# Fitting a nanobody to an archaeal HIT domain-containing protein

A phenylalanine, set in a loop between an alanine and a proline, was the most distinctive residue of the site on this archaeal HIT domain-containing protein. The site also included several isoleucines, a glutamate-bearing loop and a group of histidines.

Target sequence: MNCIFCKIVKKEIPAKIIFETEKSLAFMDAFPLAKGHSLVVTKTHYEKVQDISKEDNADLFETVRRTISKVDKITDATLLAVHNGKQSGQEVPHVHVHLIPRSSEDSAGPVHSMFPNPPQLSDKDIQTIYEKLKES

Starting nanobody: QVQLVQSGGGLVQAGGSLRLSCAASVRIEYMLRVGWYRQAPGKQRELVADINFDDEINYADSGKGRFTISRDNAKNTVYLQMNRLKPEDTAVYYCHASWISWGRRSAWGQGTQVTVSS

The predicted pose of the binder on its target:
Amino acid sequence: MNCIFCKIVKKEIPAKIIFETEKSLAFMDAFPLAKGHSLVVTKTHYEKVQDISKEDNADLFETVRRTISKVDKITDATLLAVHNGKQSGQEVPHVHVHLIPRSSEDSAGPVHSMFPNPPQLSDKDIQTIYEKLKES
Amino acid sequence: QVQLVQSGGGLVQAGGSLRLSCAASVRIEYMLRVGWYRQAPGKQRELVADINFDDEINYADSGKGRFTISRDNAKNTVYLQMNRLKPEDTAVYYCHASWISWGRRSAWGQGTQVTVSS
Repeated sequence: MNCIFCKIVKKEIPAKIIFETEKSLAFMDAFPLAKGHSLVVTKTHYEKVQDISKEDNADLFETVRRTISKVDKITDATLLAVHNGKQSGQEVPHVHVHLIPRSSEDSAGPVHSMFPNPPQLSDKDIQTIYEKLKES
Repeated sequence: QVQLVQSGGGLVQAGGSLRLSCAASVRIEYMLRVGWYRQAPGKQRELVADINFDDEINYADSGKGRFTISRDNAKNTVYLQMNRLKPEDTAVYYCHASWISWGRRSAWGQGTQVTVSS
């Protein structure tokens, strides 16, 4: 499998590792959006969050929690983001959680600024979508 | 933020050799692809060779067997060795790298003239 995160997990490509657990690895992003921008990845190759086993998912978010304590040394606020699926912006098909330090002076907007034209939905539209989301 | 600085190139007689260098401001082992394109007068820019993070190499047919791409991760540098040069190899050669940083990103080097006289 030709996955850069799998190679980093196997130590075949060097990375600046921040924290490591049995199932997860936290390391600095090589092309950071902000000083201290970090990634937490699953050690097992999963493409999407819903594909992660229960045990590995629990390990992943515990690793995220502990890594944020380290990342918050840069600023007092961290943006957590996961691109889940190609259409959401996932360019590497391996689950990775971005930890991006934020400050009042960084000129970046909140996530909703990416969506300047939210939809206007009728009550019928909302009910239809709701029923679809509740289906098992 | 990624800078690619090229060196090498120049005037050479047909049958001669040149080595192009491209030094990156960041570690090149993280690049999806890094390599060389060329643009001859009046032509579109075209791939010459590239190499990915897993050492998989593509060569365009025009230079296959004569050109060799390699990289030195310790120096953050990619090389294009061009042997048995022909006048049709005359072009501006551009280093190009692509990587992932909140989307797919890329950068170009400044360009290096290669002129092969007959």

All structures were modelled, and computation alone decided whether a swap strengthened binding, weakened it or left it unchanged. Numbering runs sequentially along each chain and follows no antibody scheme. Each variant was made from the incumbent, the best nanobody up to that point.

## W99V/W102E

Replacing two CDR3 tryptophans with valine and glutamate gave a variant that ranked worse than the start. Neither design could be placed reliably on the target, so no contact explained the difference. The start remained the incumbent.

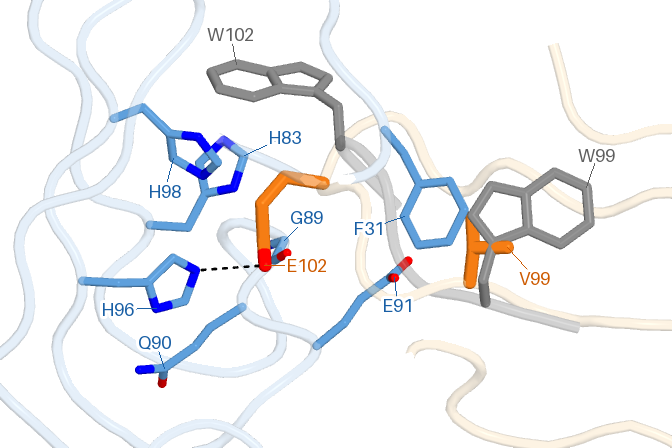
W99V/W102E near target F31, H83, E91 and H98, with old side chains gray, new ones orange and target residues blue. Each close-up shows one of several predicted models, with close polar atoms joined by dashes; some don't hold up in repeat predictions, and the text doesn't count them.

## D54Y/R104H

Tyrosine for aspartate in CDR2, with histidine for arginine in CDR3, was expected to hurt binding. Two charged side chains became aromatic ones, but the binding mode was still unresolved and offered no explanation. Both swaps were dropped.

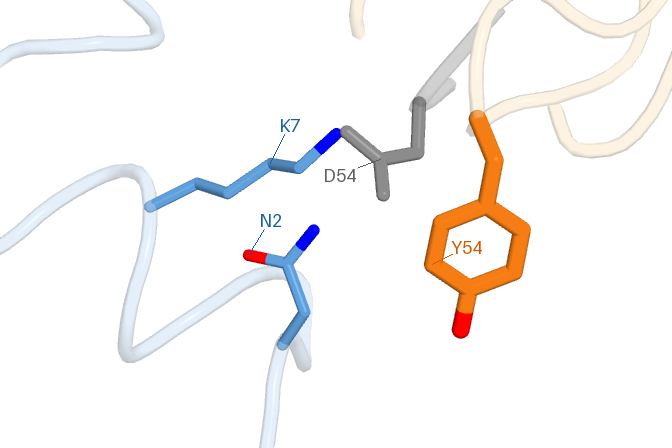
D54Y beside target N2 and K7.

## R27Y/M31F

With these two aromatic swaps in CDR1, predicted binding was far stronger. The nanobody now took up a credible pose, in which its Y27 lay against target P14. Aromatic faces pair well with proline rings, which may have helped locate the loop. Binder F31 found no lasting partner, although an indirect contribution could not be excluded. The variant became the incumbent.

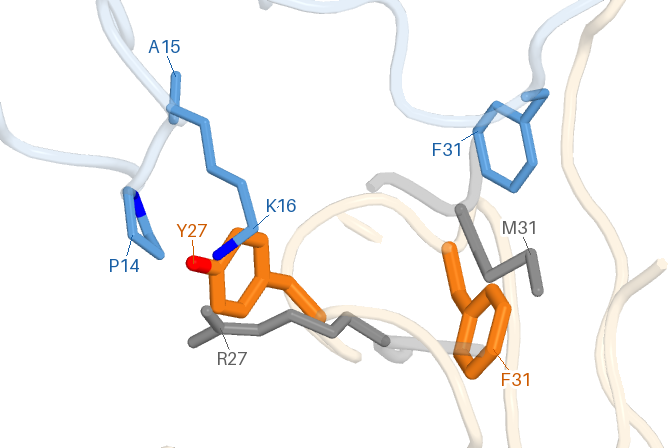
R27Y/M31F with target P14, A15, K16 and F31.

## L32H/I100S

Predicted affinity decreased when histidine entered CDR1 and serine entered CDR3. Binder position 32 had no stable contact before or after. Binder I100 had rested against target E91, and serine hydrogen-bonded to that residue instead. The pose shifted: the two chains' F31 residues met, but binder E29, S101 and W102 lost their packing against target P14, F31 and L33, respectively. The gains apparently did not cover those losses, and the incumbent stayed.

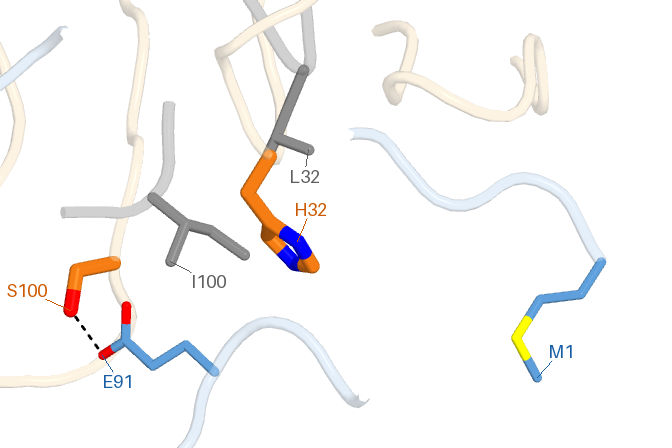
L32H/I100S with target M1 and E91.

## E29L/D54L/I100R

This variant, with one swap in each CDR, ranked far worse and was discarded. In the incumbent, E29 had lain against target I13 and P14, D54 had hydrogen-bonded to target N2, and I100 had touched target E91. Arginine might have seemed a natural partner for that glutamate, but no dependable pose remained, and the blame could not be divided among the swaps.

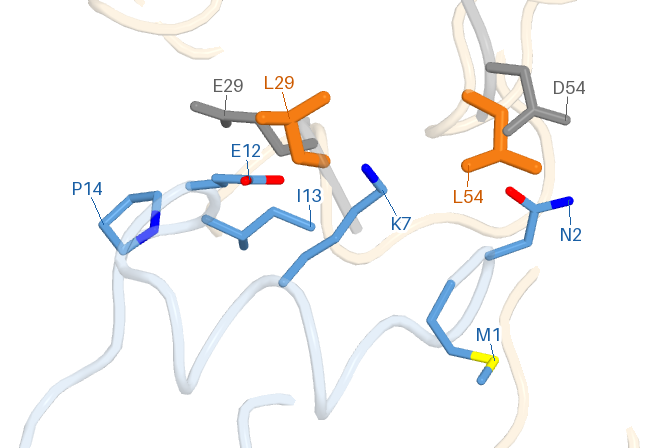
E29L/D54L near target N2, K7, I13 and P14.

## E29I/D54S

Isoleucine in CDR1 and serine in CDR2 made predicted binding much weaker. The nanobody again lacked a clear placement, this time with its I100 intact. A branched isoleucine may have fitted poorly against target I13 and P14, or serine may have failed to reproduce aspartate's bond to target N2. Neither was kept.

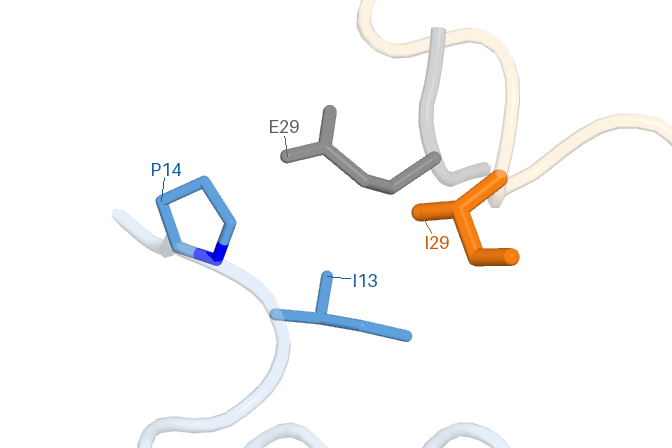
E29I beside target I13 and P14.

## E29F/Y30F

Adjacent phenylalanines in CDR1 ranked worse than the incumbent's residues. Binder Y30 had spanned target I4, I8, I13, A30 and F31 while hydrogen-bonding to the backbone of target P14. Without the hydroxyl, F30 lost that bond and reached only target I13 and P14, the former partners of binder E29. Binder F29 made no persistent contact, and Y27 moved from target P14 to A30. The loop seemed to have settled into a poorer fit, and the swaps were dropped.

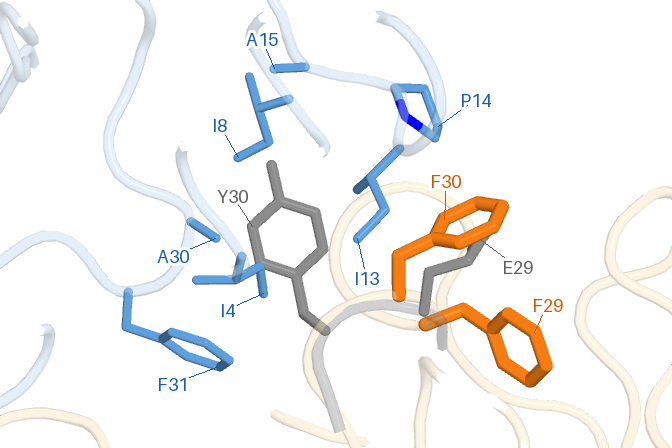
E29F/Y30F among target I4, I8, I13, P14 and F31.

## F53A/G103Y

Removing a ring from CDR2 and adding one to CDR3 decreased predicted affinity. Binder F53 had covered target N2, I4, K7 and I13, and the G103 backbone had hydrogen-bonded to target E91. Neither replacement held a contact, and binder W102 also lost its backbone bond to E91. New interactions, including a salt bridge from binder D54 to target K7, apparently fell short of compensating. The incumbent stood.

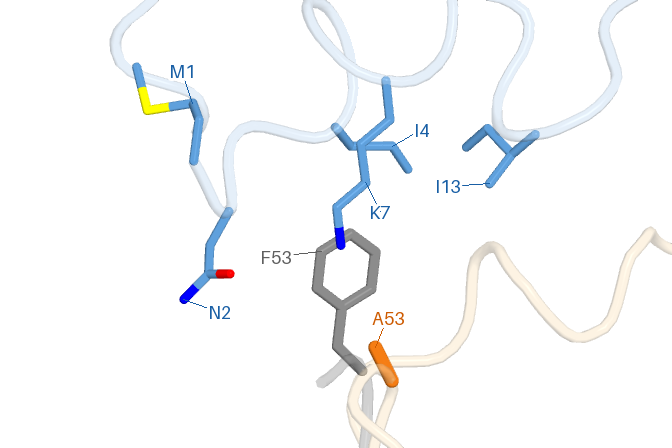
F53A with target N2, I4, K7 and I13.

## Y30L/I100E/W102F

Leucine in CDR1, together with glutamate and phenylalanine in CDR3, was expected to help binding. The pose shifted, and binder L30 kept only target I13 and F31 from tyrosine's broad footprint. Where binder I100 had simply touched target E91, E100 packed against E91 and V92 and hydrogen-bonded to the E91 backbone and to target H96. Backbone and histidine donors plausibly let one carboxylate sit near another.

Binder F102 retained tryptophan's contacts with target L33, H83 and H98, gave up target H37 and the backbone bond to E91, and reached target A81 and I100, nonpolar strand residues suited to a phenyl ring. Elsewhere, binder F31 met target F31, and binder D54 formed a salt bridge with target K7. All three swaps were carried forward, their individual contributions unknown.

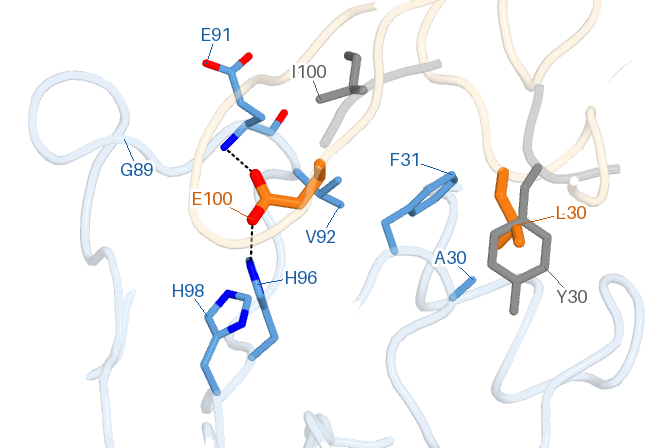
Y30L/I100E with target F31, E91, V92, H96 and H98.

## E56S/W99F

Predicted affinity increased with serine in CDR2 and phenylalanine in CDR3. Binder position 56 had no regular partner in either form, while F99 leaned on target F31 as tryptophan had. Binder L32 gained contact with target E91, and binder E100 gained a hydrogen bond to target H98. Meanwhile, binder D54 lost its links to target N2 and K7, and F53 parted from K7. The smaller ring may have let CDR3 settle better, though removing the charge at position 56 could also have mattered. This variant became the incumbent.

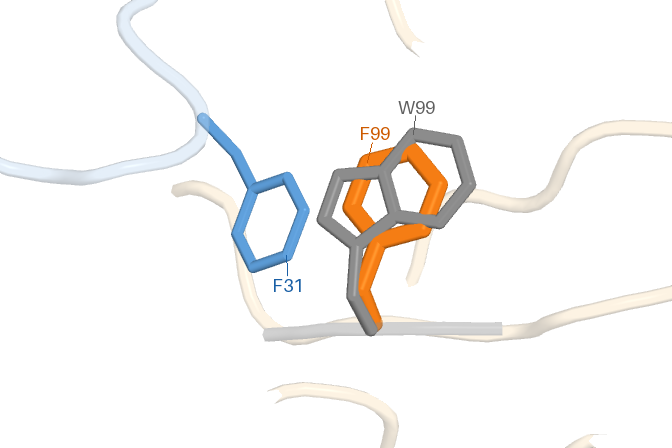
W99F beside target F31.

## V26I/Y27W/G103D

Enlarging two CDR1 residues and placing aspartate in CDR3 left predicted binding far weaker. Binder V26 and Y27 had sat against target F31 and P14, while G103 had just grazed target H83, G89 and E91. Crowding in CDR1 or repulsion between the aspartate and E91 could have contributed, but the variant had no trustworthy pose to examine. It was set aside.

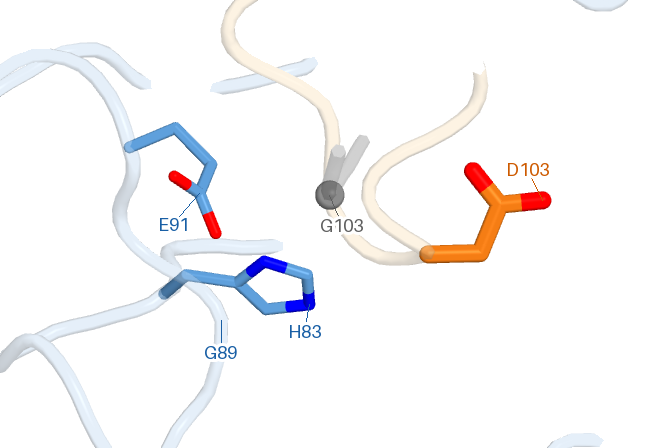
G103D near target H83, G89 and E91, with the variant laid onto the incumbent's pose.

## F99L/R105H

These two CDR3 swaps were expected to hurt binding severely. Binder F99 had contacted target F31, and binder R105 had lain along target L33. Leucine removed an aromatic face and histidine shortened the reach, either of which might have loosened the hold on that target loop. The complex could no longer be modelled with confidence, and the incumbent remained.

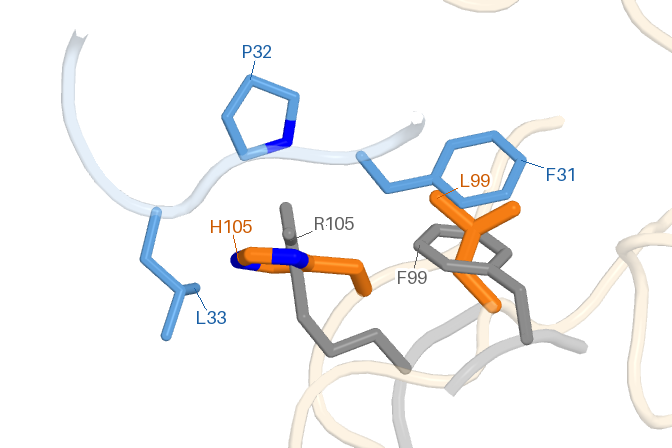
F99L/R105H with target F31, P32 and L33.

## Y27V/F53Q

Exchanging rings in CDR1 and CDR2 for valine and glutamine produced a variant that ranked far worse. Binder Y27 had packed against target P14, and binder F53 against target I4. A short side chain and a polar one were probably poor substitutes on those nonpolar surfaces. No convincing pose emerged, and neither swap was retained.

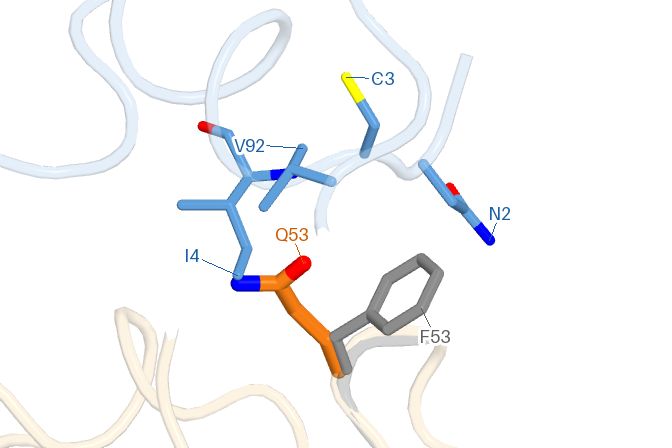
F53Q near target N2, C3, I4 and V92, with the variant superimposed on the incumbent's pose.

## V26F/S101G

Predicted affinity decreased sharply with phenylalanine in CDR1 and glycine in CDR3. Both original residues had engaged target F31, V26 by packing and S101 by a hydrogen bond to its backbone. The ring may have been too bulky, while glycine removed a hydroxyl and added flexibility. The variant's placement was uncertain, and it was discarded.

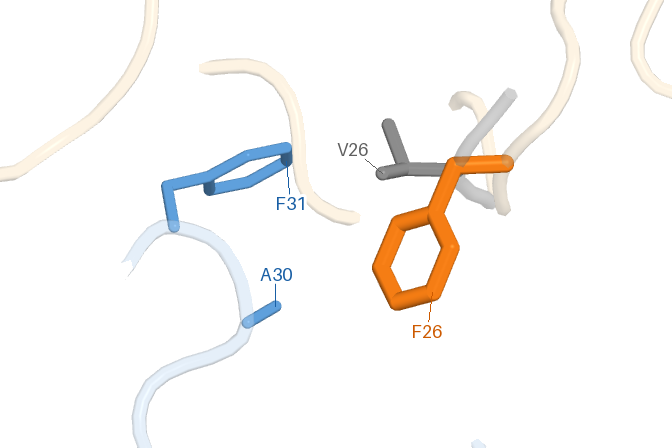
V26F beside target A30 and F31.

## F31Y/L32I

These conservative CDR1 swaps ranked worse. Binder Y31 still met target F31, and binder I32 still met target E91, so the direct contacts did not explain the outcome. Farther away, binder E29 gained a salt bridge to target K7, but binder E100 lost its bond to target H98, possibly the more valuable interaction. The incumbent was kept.

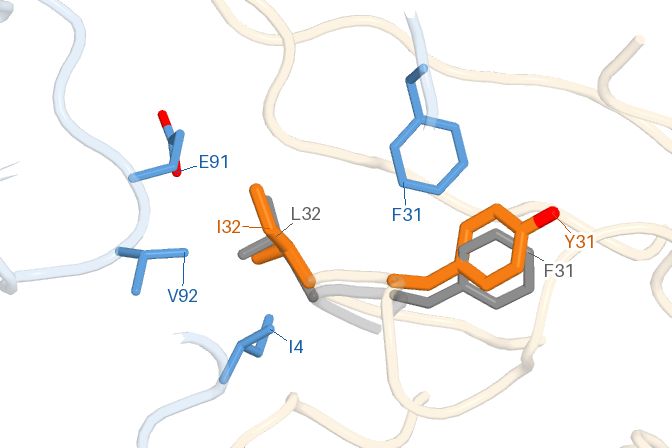
F31Y/L32I with target I4, F31, E91 and V92.

## Y27F/S101D/G103I

Predicted binding was much weaker after this swap in CDR1 and pair in CDR3. The binder's ring at target P14 lost its hydroxyl, the serine bonded to the target F31 backbone became an acid, and the glycine skirting target H83, G89 and E91 became bulky. Charge or crowding in CDR3 seemed a plausible cause, but without a reliable pose this remained an inference. The swaps were dropped.

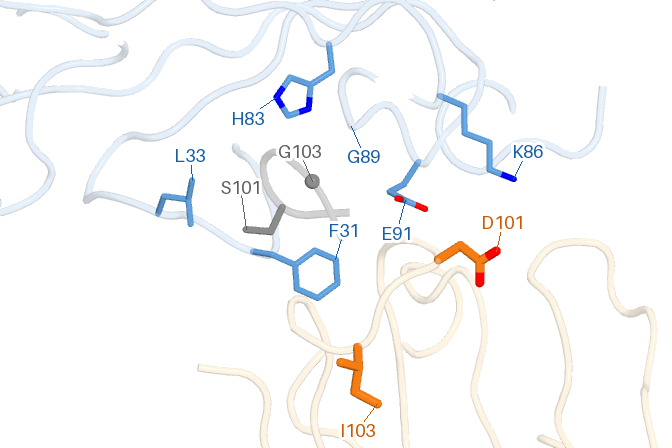
S101D/G103I near target F31, L33, H83 and E91, with the variant overlaid on the incumbent's pose.

## The resulting design: R27Y/Y30L/M31F/E56S/W99F/I100E/W102F

The best design overall was the incumbent established by E56S/W99F. It ranked far better than the start, and its interface was predicted with moderate confidence.

Final sequence: QVQLVQSGGGLVQAGGSLRLSCAASVYIELFLRVGWYRQAPGKQRELVADINFDDSINYADSGKGRFTISRDNAKNTVYLQMNRLKPEDTAVYYCHASFESFGRRSAWGQGTQVTVSS

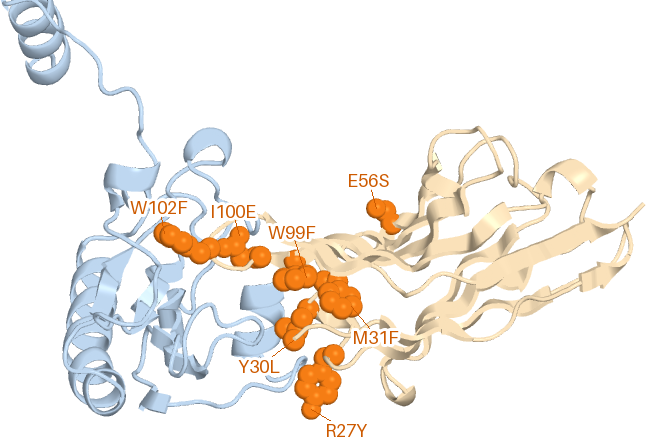
The whole final complex, with the target pale blue, the binder pale orange and side chains that differ from the start shown as orange spheres.

## What the predictions favored

The predictions favored a largely nonpolar surround for target F31, built from binder V2, V26, L30, F31 and F99, with S101 hydrogen-bonding to its backbone. They also favored aromatic binder residues nearby: Y27 on target P14 and F53 on target I4. At the target's histidines, the preferred CDR3 offered a hydrogen-bond acceptor, E100, to H98 and the E91 backbone, and a compact ring, F102, to L33, A81, H83, H98 and I100. Binder L32 and R104 flanked target E91, and R105 rested on target L33.

The changes to avoid were less certain, because no swap was tested alone. Variants ranked worse whenever they put a hydrophobic residue at binder position 29, enlarged V26 or G103, removed the ring at 53 or 99, or replaced Y27, L32, D54 or S101. Overall, the predictions favored side chains sized to their patch and polar groups with hydrogen-bond partners over simply adding bulk or hydrophobicity.